The starting design is a nanobody set against a putative MarR family transcriptional regulator from Eubacteriales.

Target sequence: MNCTSGFKIALLIKEINSKINYKVTEELKNIGLTVPQITAIKFIAHRKKVTVSELSEEMSVTKATVSGILNRLENMNIIKRIRSNEDKRIVYIVFSDEGLSLAKDIKHIMNNCFENIFSNVSKEDLISIDNHLSSLLKVVEKHL

Starting nanobody: EVQLVESGGGLVQAGGSLRLSCVASGIILSSPLLAWYRQPPGNERDWVATIYKQIIIYADSVKGRFTVSRDNAKNTLYLQMNSLEPEDTATYYCWDRPNKIWGQGTLVTVSS

This is the structural model for those sequences.
Amino acid sequence: MNCTSGFKIALLIKEINSKINYKVTEELKNIGLTVPQITAIKFIAHRKKVTVSELSEEMSVTKATVSGILNRLENMNIIKRIRSNEDKRIVYIVFSDEGLSLAKDIKHIMNNCFENIFSNVSKEDLISIDNHLSSLLKVVEKHL
Amino acid sequence: EVQLVESGGGLVQAGGSLRLSCVASGIILSSPLLAWYRQPPGNERDWVATIYKQIIIYADSVKGRFTVSRDNAKNTLYLQMNSLEPEDTATYYCWDRPNKIWGQGTLVTVSS
Repeated sequence: MNCTSGFKIALLIKEINSKINYKVTEELKNIGLTVPQITAIKFIAHRKKVTVSELSEEMSVTKATVSGILNRLENMNIIKRIRSNEDKRIVYIVFSDEGLSLAKDIKHIMNNCFENIFSNVSKEDLISIDNHLSSLLKVVEKHL
Repeated sequence: EVQLVESGGGLVQAGGSLRLSCVASGIILSSPLLAWYRQPPGNERDWVATIYKQIIIYADSVKGRFTVSRDNAKNTLYLQMNSLEPEDTATYYCWDRPNKIWGQGTLVTVSS
């Protein structure tokens, strides 16, 4: 009864992702940020500055949805909008000073959450998991 | 040792106001992440507001009615509660997330 199929693998990936997202959401619920807001913070942190169009592309959502997320983050004083010095038609999204500090602390909280999840897993097993997941990613990418 | 002590609770009529205080000792003055919680009778603790330096995030249920402020000279975090409703009846706690320290709580009762 040792049947492993591509369908079983797909179901495992979905369930693992769902359980990890639940854990992350619980850790960040006490800060009062939603998953879309945290996702936007992550992309802004990675790029240093972005436009609404770039965020819409990165997050795979409409510009209207991104604008709503950004309005809430701006009202919380996490981000601000600045105009490009070179082209005043371009508006960039950047962190406020305190927003950047919060983003770094959120990254720390998330990293600690993941390390805790895997705390009982040996380094050898972590390396094996990483290798197999990386291989699985390449298999999936080949069919996209 | 880091300690949090809440005060300012009491009985108030609906529509009234109260100002809660949370006095901190030790490293809490520099703590980047403080919060207010409340525990209604017989229920779990509910998040009320998060304070990260000058960034303040409120739960939807209290937005516009509650205001957080800080007085660093007195080592005190405040919760100004306006337009109180019976549903706001709870024991209110402050919490220091980095050190995972709760205060002992202060009871707020809102009568109709």

Residues are numbered sequentially along each chain, not by an antibody scheme. All structures and changes in binding described here are computational predictions, unconfirmed by measurement.

The binder's CDR2 makes much of the contact. Its Thr50 hydrogen-bonds to the backbone of target Asn30 and Ile31, while its Tyr52 lies along target Ser101, Leu102 and Asp105. Binder Lys53, Gln54 and Ile55 gather around target Glu98, and binder Ile57 rests against target Gly32, Leu33 and Met76. Framework residues Tyr37 and Trp47 meet the target's Asn30, and Arg97 of CDR3 forms a salt bridge with the target's Glu27.

Each step makes substitutions in the best design so far, called the reference, and is compared with it.

## Step 1: Positions 50, 54 and 97

Thr50Trp + Gln54Glu + Arg97Lys is expected to weaken the complex greatly, and the starting design remains the reference. The variant has no reliable pose, so explanations rest on the old contacts. Tryptophan may be too bulky where threonine fits against the target backbone, and a glutamate at binder position 54 could repel target Glu98.

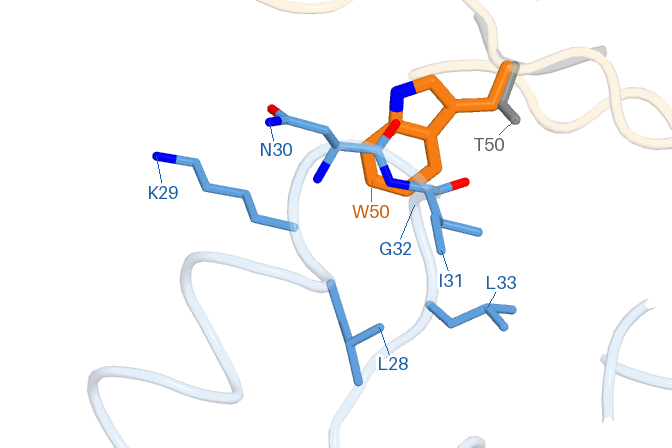
Thr50Trp near target Asn30, Ile31 and Gly32, with the variant laid onto the earlier pose, the old side chain gray, the new one orange and target residues blue. The close-ups each come from a single predicted structure, whose polar contacts are dashed; the text counts only contacts that most of the models share.

## Step 2: Positions 32 and 33

Assuming the binder acquires Pro32Leu + Leu33Glu, the modelled complex is far less stable, and the pair is dropped. The original CDR1 residues only graze the target, proline at Asp105 and leucine at Ile31 and Ile109. No dependable pose emerges, but a charge beside those hydrophobic isoleucines is plausibly costly.

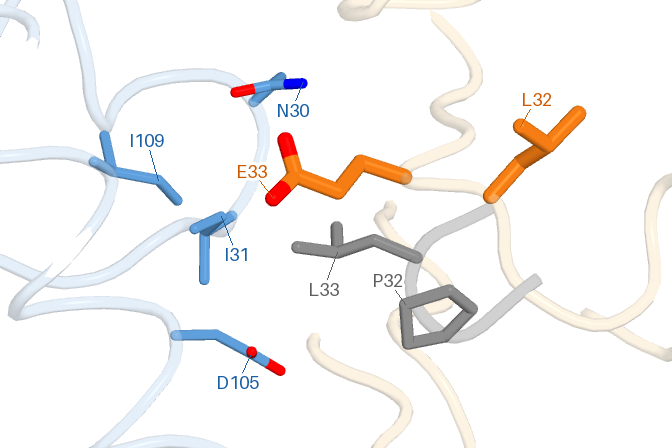
Pro32Leu and Leu33Glu with target Asn30, Ile31, Asp105 and Ile109.

## Step 3: Positions 32, 52 and 53

For the Pro32Ala + Tyr52Ile + Lys53Gly variant, predicted binding strength falls sharply, leaving the reference in place. Its placement is uncertain. Isoleucine cannot reproduce the tyrosine's hydrogen bonds to target Ser101 and Asp105, and glycine has no side chain to lay against target Glu98. Either loss could matter.

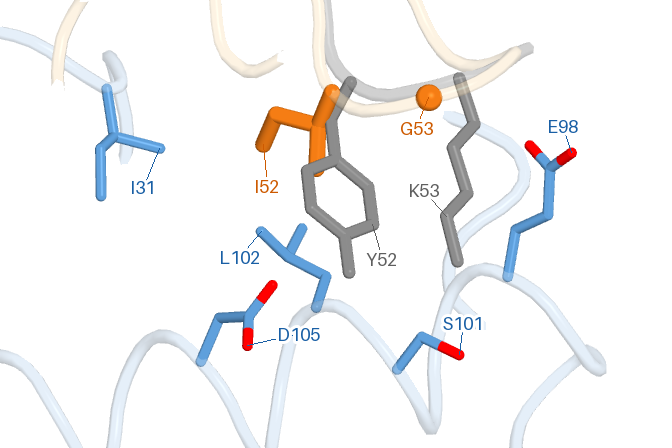
Tyr52Ile and Lys53Gly, laid onto the earlier pose, beside target Glu98, Ser101, Leu102 and Asp105.

## Step 4: Positions 50 and 52

The computed affinity conferred by Thr50Gly + Tyr52Asp trails that of the reference by a wide margin, and neither is kept. No convincing pose is found. Glycine removes the side chain that lay against target Ile31, while aspartate would bring a negative charge near target Asp105, probably exchanging a hydrogen bond for repulsion.

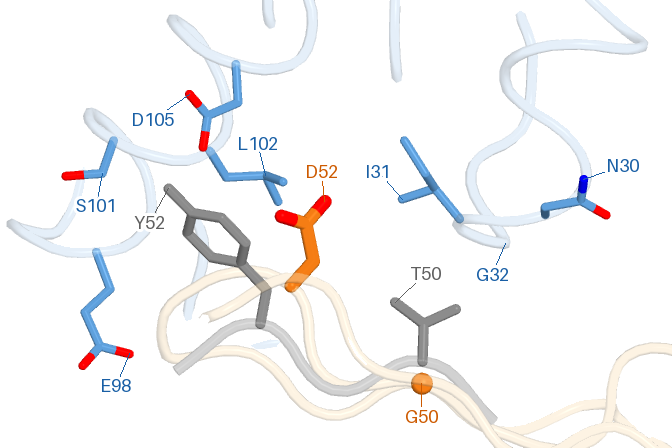
Thr50Gly and Tyr52Asp, laid onto the earlier pose, with target Asn30, Ile31, Leu102 and Asp105.

## Step 5: Positions 33 and 52

Prediction places Leu33Ile + Tyr52Leu far below the reference, which stands. The binder again lacks a settled position. The first substitution is conservative and alters a marginal contact. The second keeps hydrophobic bulk for target Leu102 but offers no polar group to target Asp105, making it the likelier cause.

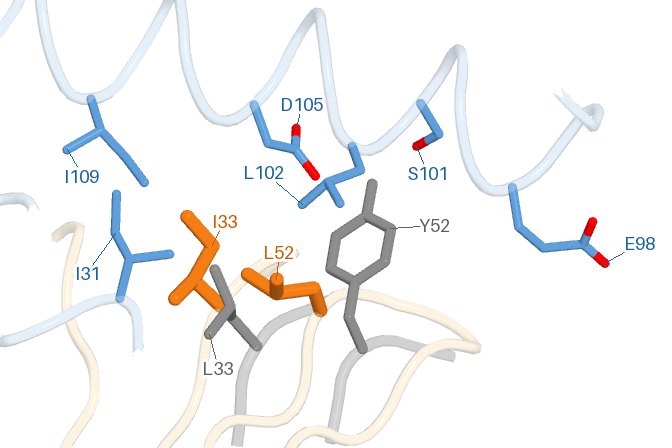
Leu33Ile and Tyr52Leu among target Ile31, Ser101, Leu102, Asp105 and Ile109.

## Step 6: Positions 50 and 57

Thr50Ser + Ile57Phe is expected to weaken the complex and is not retained. Serine keeps threonine's hydroxyl but lacks its methyl group, and a phenyl ring may fit poorly where isoleucine met target Gly32, Leu33 and Met76. Without a trustworthy pose, both explanations are tentative.

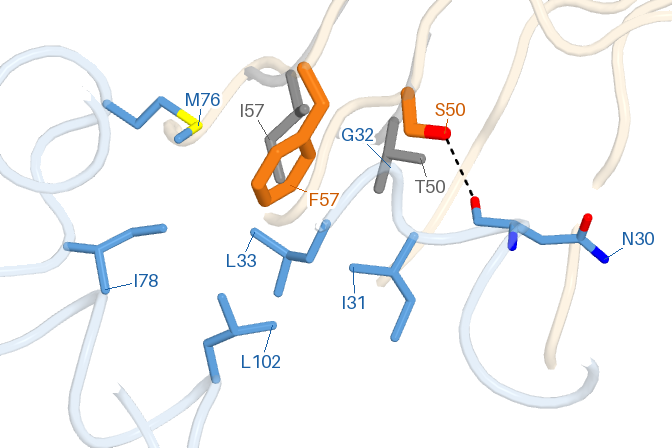
Thr50Ser and Ile57Phe with target Ile31, Gly32, Leu33 and Met76.

## Step 7: Positions 54 and 98

With Gln54Ser + Pro98Leu, the complex is predicted to be more stable, and this variant becomes the reference. Binder Ser54 preserves the backbone hydrogen bond to target Glu98 and replaces glutamine's packing with a further hydrogen bond, which suits a hydroxyl beside a carboxylate. Binder Leu98 just reaches target Ile109, where proline had no steady contact. These gains apparently outweigh the loss of the contacts that binder Trp47 and Thr50 made with target Asn30.

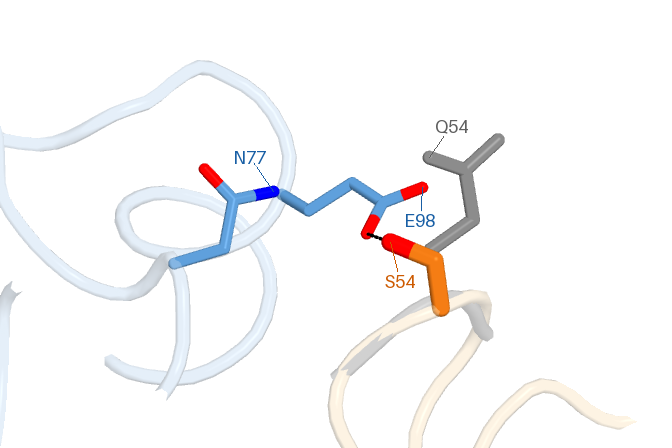
Gln54Ser beside target Asn77 and Glu98.

## Step 8: Positions 52 and 53

For the Tyr52Asn + Lys53Arg variant, modelled binding strength declines, so the step 7 design stays. Binder Asn52 still touches target Leu102 and hydrogen-bonds to Asp105, but loses Ser101. Binder Arg53 leaves target Glu98 and forms a salt bridge with Asp105. Although the contacts with target Asn30 return, binder Ser54 loses its bonds to Glu98 and binder Ile57 leaves Met76. The new salt bridge seems not to repay this loosening of CDR2.

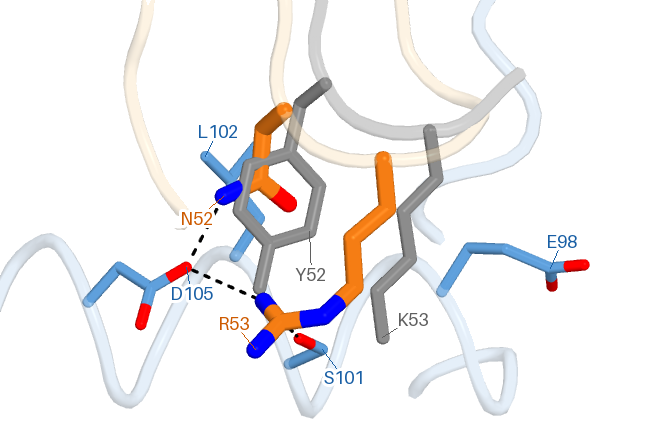
Tyr52Asn and Lys53Arg with target Glu98, Ser101, Leu102 and Asp105.

## Step 9: Positions 52 and 98

The expected affinity of Tyr52Gln + Leu98Phe falls far short of the reference, and the pair is discarded. No pose is credible. Glutamine can donate hydrogen bonds but may not replace the ring's broad contact with target Ser101, Leu102 and Asp105. The effect of the larger side chain near target Ile109 cannot be separated from this.

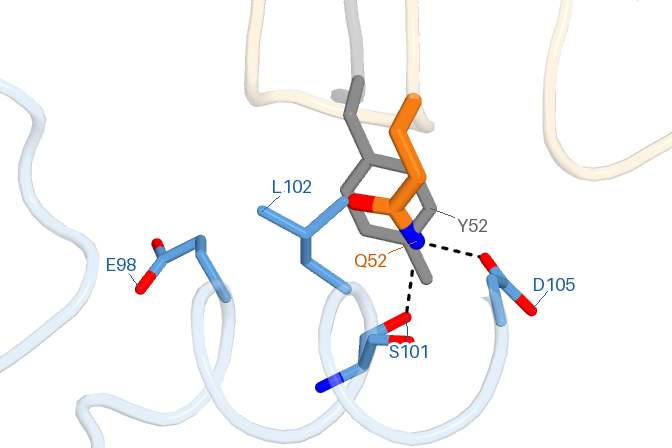
Tyr52Gln near target Ser101, Leu102 and Asp105.

## Step 10: Positions 52 and 55

Computation puts Tyr52Leu + Ile55Leu far below the reference, which is unchanged. The docking is unresolved. As in step 5, binder Leu52 has no means of hydrogen bonding to target Asp105 through its side chain. Moving the branch point at binder position 55 may also disturb its fit against target Asn77, Ile78 and Glu98.

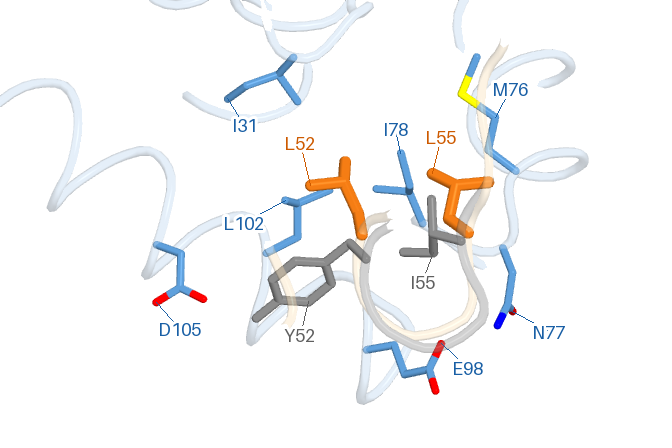
Tyr52Leu and Ile55Leu, laid onto the earlier pose, with target Asn77, Ile78, Glu98, Leu102 and Asp105.

## Step 11: Positions 32, 52 and 97

Pro32Arg + Tyr52Arg + Arg97Tyr is expected to strengthen the complex, and all three substitutions enter the reference. Binder Arg52 covers target Ser101, Leu102 and Asp105 as tyrosine did, and now forms a salt bridge with Asp105. A long side chain with a positive tip can supply both packing and charge pairing.

Binder Tyr97 gives up the salt bridge to target Glu27, but hydrogen-bonds to the Asn30 backbone and lies against Asn30, Ile31 and Ile109. Binder Arg32 makes no steady contact. Elsewhere, binder Leu33 gains target Asp105 and binder Ser54 bonds to target Asn77. No single substitution can be given the credit.

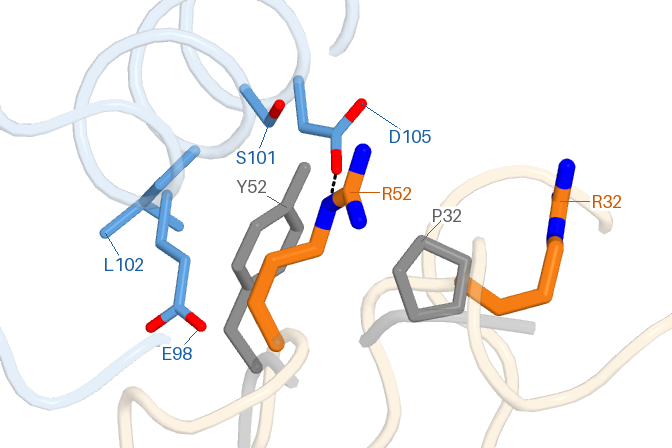
Pro32Arg and Tyr52Arg with target Ser101, Leu102 and Asp105.

## Step 12: Positions 50 and 98

If the binder acquires Thr50Arg + Leu98Asn, the predicted complex is much less stable, and the step 11 design is retained. The variant cannot be placed reliably. Arginine may crowd the site where threonine bonds to the backbone of target Ile31. Polar asparagine is probably a poor replacement for a leucine that now rests against target His108 and Ile109.

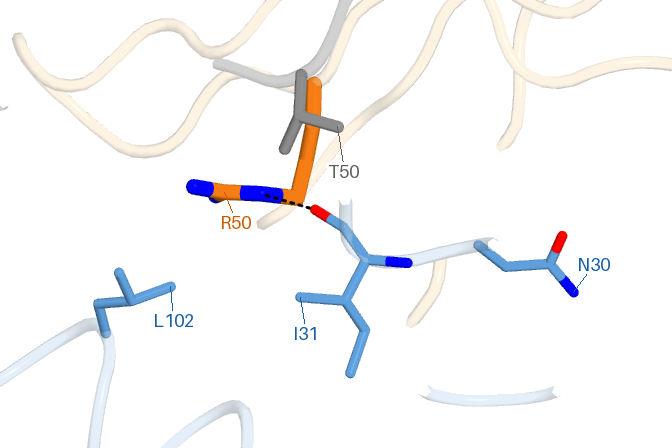
Thr50Arg near target Asn30, Ile31 and Leu102.

## Step 13: Positions 52, 57 and 97

For the Arg52Tyr + Ile57Val + Tyr97His variant, computed binding strength drops steeply, and none is carried forward. Binder Tyr52 recovers its earlier hydrogen bonds at the cost of the salt bridge to target Asp105, which binder Leu33 also leaves. Binder His97 retains only target Ile109, and binder Val57 exchanges target Leu33 for Met76. Binder Tyr37 gains contact with target Asn30, and binder Lys100 pairs with Glu27. The weaker hold on Asp105 may contribute, but the contacts do not fully explain so large a fall.

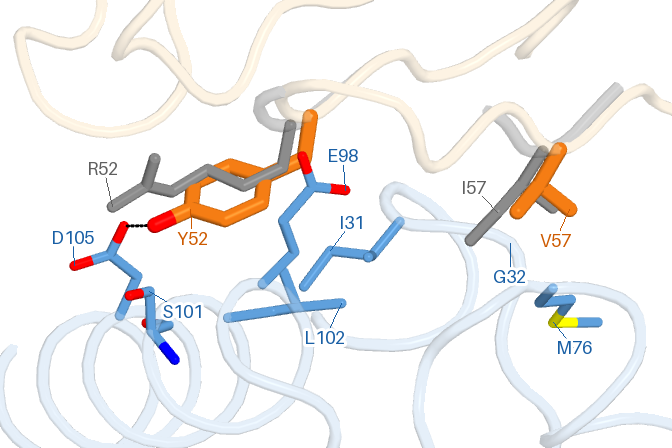
Arg52Tyr and Ile57Val with target Gly32, Met76, Ser101, Leu102 and Asp105.

## Step 14: Positions 50, 97 and 98

The predicted affinity conferred by Thr50Ser + Tyr97Phe + Leu98Phe trails that of the reference, which holds. Binder Ser50 preserves threonine's contacts. Binder Phe97 keeps the ring's packing but, lacking a hydroxyl, loses the bond to target Asn30. Binder Phe98 shifts from target Ile109 toward Asp105 while keeping His108, and binder Arg52 loses target Ser101. These losses may outweigh the new contacts of binder Leu33 and Tyr37 with target Ile31 and Asn30, respectively.

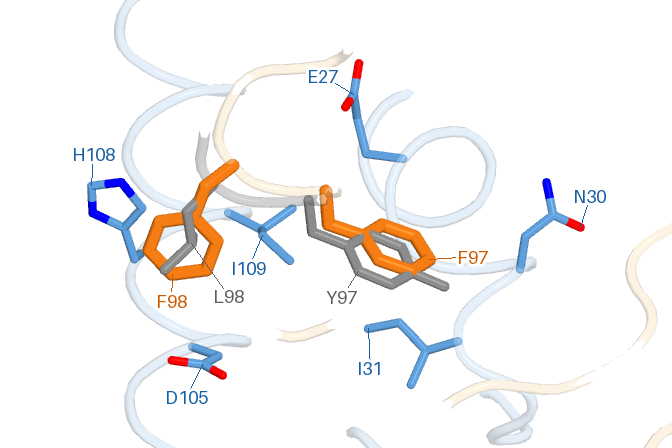
Tyr97Phe and Leu98Phe among target Asn30, Ile31, Asp105, His108 and Ile109.

## Step 15: Positions 52 and 97

Prediction places Arg52Lys + Tyr97Ala above the reference, which it replaces. Binder Lys52 keeps the salt bridge to target Asp105, still lies against Ser101 and Leu102, and adds a hydrogen bond to Ser101. Binder Ala97 only brushes target Ile31, so the ring and its hydrogen bond are dispensable in this combination.

The small side chain may let its neighbors settle closer. Binder Leu33 now meets target Ile31, Trp95 meets target Asn30, and Lys100 pairs with target Glu27, although binder Ile57 loses target Leu33.

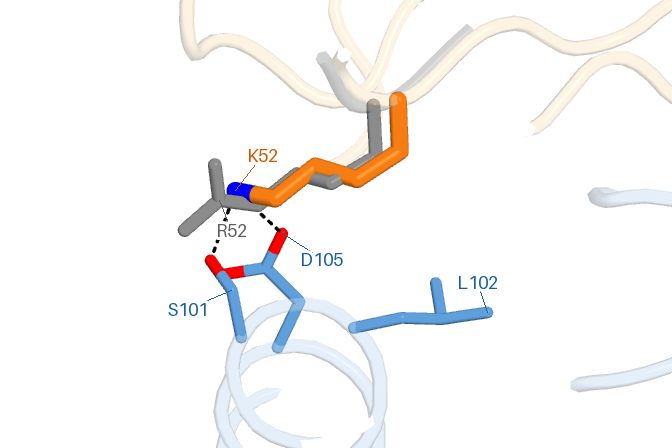
Arg52Lys beside target Ser101, Leu102 and Asp105.

## Step 16: Positions 33 and 55

Leu33Phe + Ile55Leu is expected to weaken the complex severely and is set aside. No well-defined pose results. Binder Leu33 is by now fitted against target Ile31, Leu102 and Asp105, where a ring may be too large. Binder Ile55 meets target Asn77, Ile78, Glu98 and Leu102, and even its isomer may fit them differently.

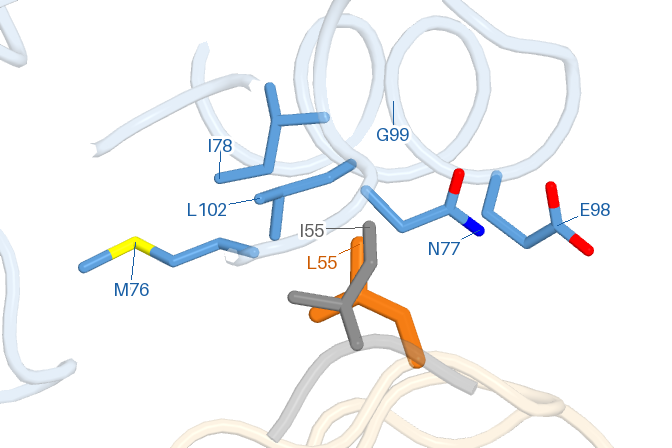
Ile55Leu among target Asn77, Ile78, Glu98 and Leu102.

## The resulting design

The best design is that of step 15, carrying Pro32Arg + Tyr52Lys + Gln54Ser + Arg97Ala + Pro98Leu relative to the start. It is predicted to bind far better than the starting design, with a confidently modelled interface.

Final nanobody: EVQLVESGGGLVQAGGSLRLSCVASGIILSSRLLAWYRQPPGNERDWVATIKKSIIIYADSVKGRFTVSRDNAKNTLYLQMNSLEPEDTATYYCWDALNKIWGQGTLVTVSS

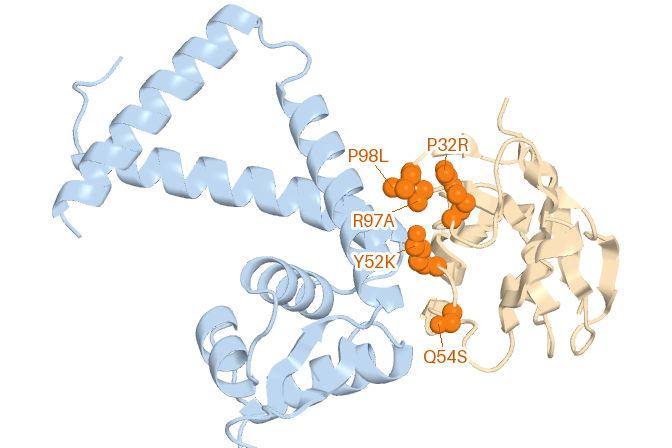
The whole final complex, with the target pale blue, the binder pale orange and side chains that differ from the start as orange spheres.

## What the target asks of a binder

The predictions favor an interface centered on CDR2. Binder position 52 does best with a long, positive side chain, lysine or arginine, that lies along target Ser101 and Leu102 and pairs with Asp105. Around target Glu98 and Asn77, they favor serine at binder position 54 for hydrogen bonding, flanked by Lys53 and Ile55. Binder Thr50 supplies a compact hydroxyl-bearing side chain for the backbone of target Ile31.

Medium-sized aliphatic side chains fill the surrounding surface: binder Leu33 against target Ile31 and Leu102, Ile57 against target Met76, and Leu98 against target His108 and Ile109. Binder position 97 can be small, with Trp95 and Tyr37 attending to target Asn30 and Lys100 to target Glu27.

The predictions disfavor acidic residues near target Glu98 and Asp105, aliphatic or neutral amide side chains at binder position 52, bulky ones at 50, phenylalanine at 33, 57 or 98, and leucine at 55. Because every substitution was made in combination, these preferences are inferences about each position.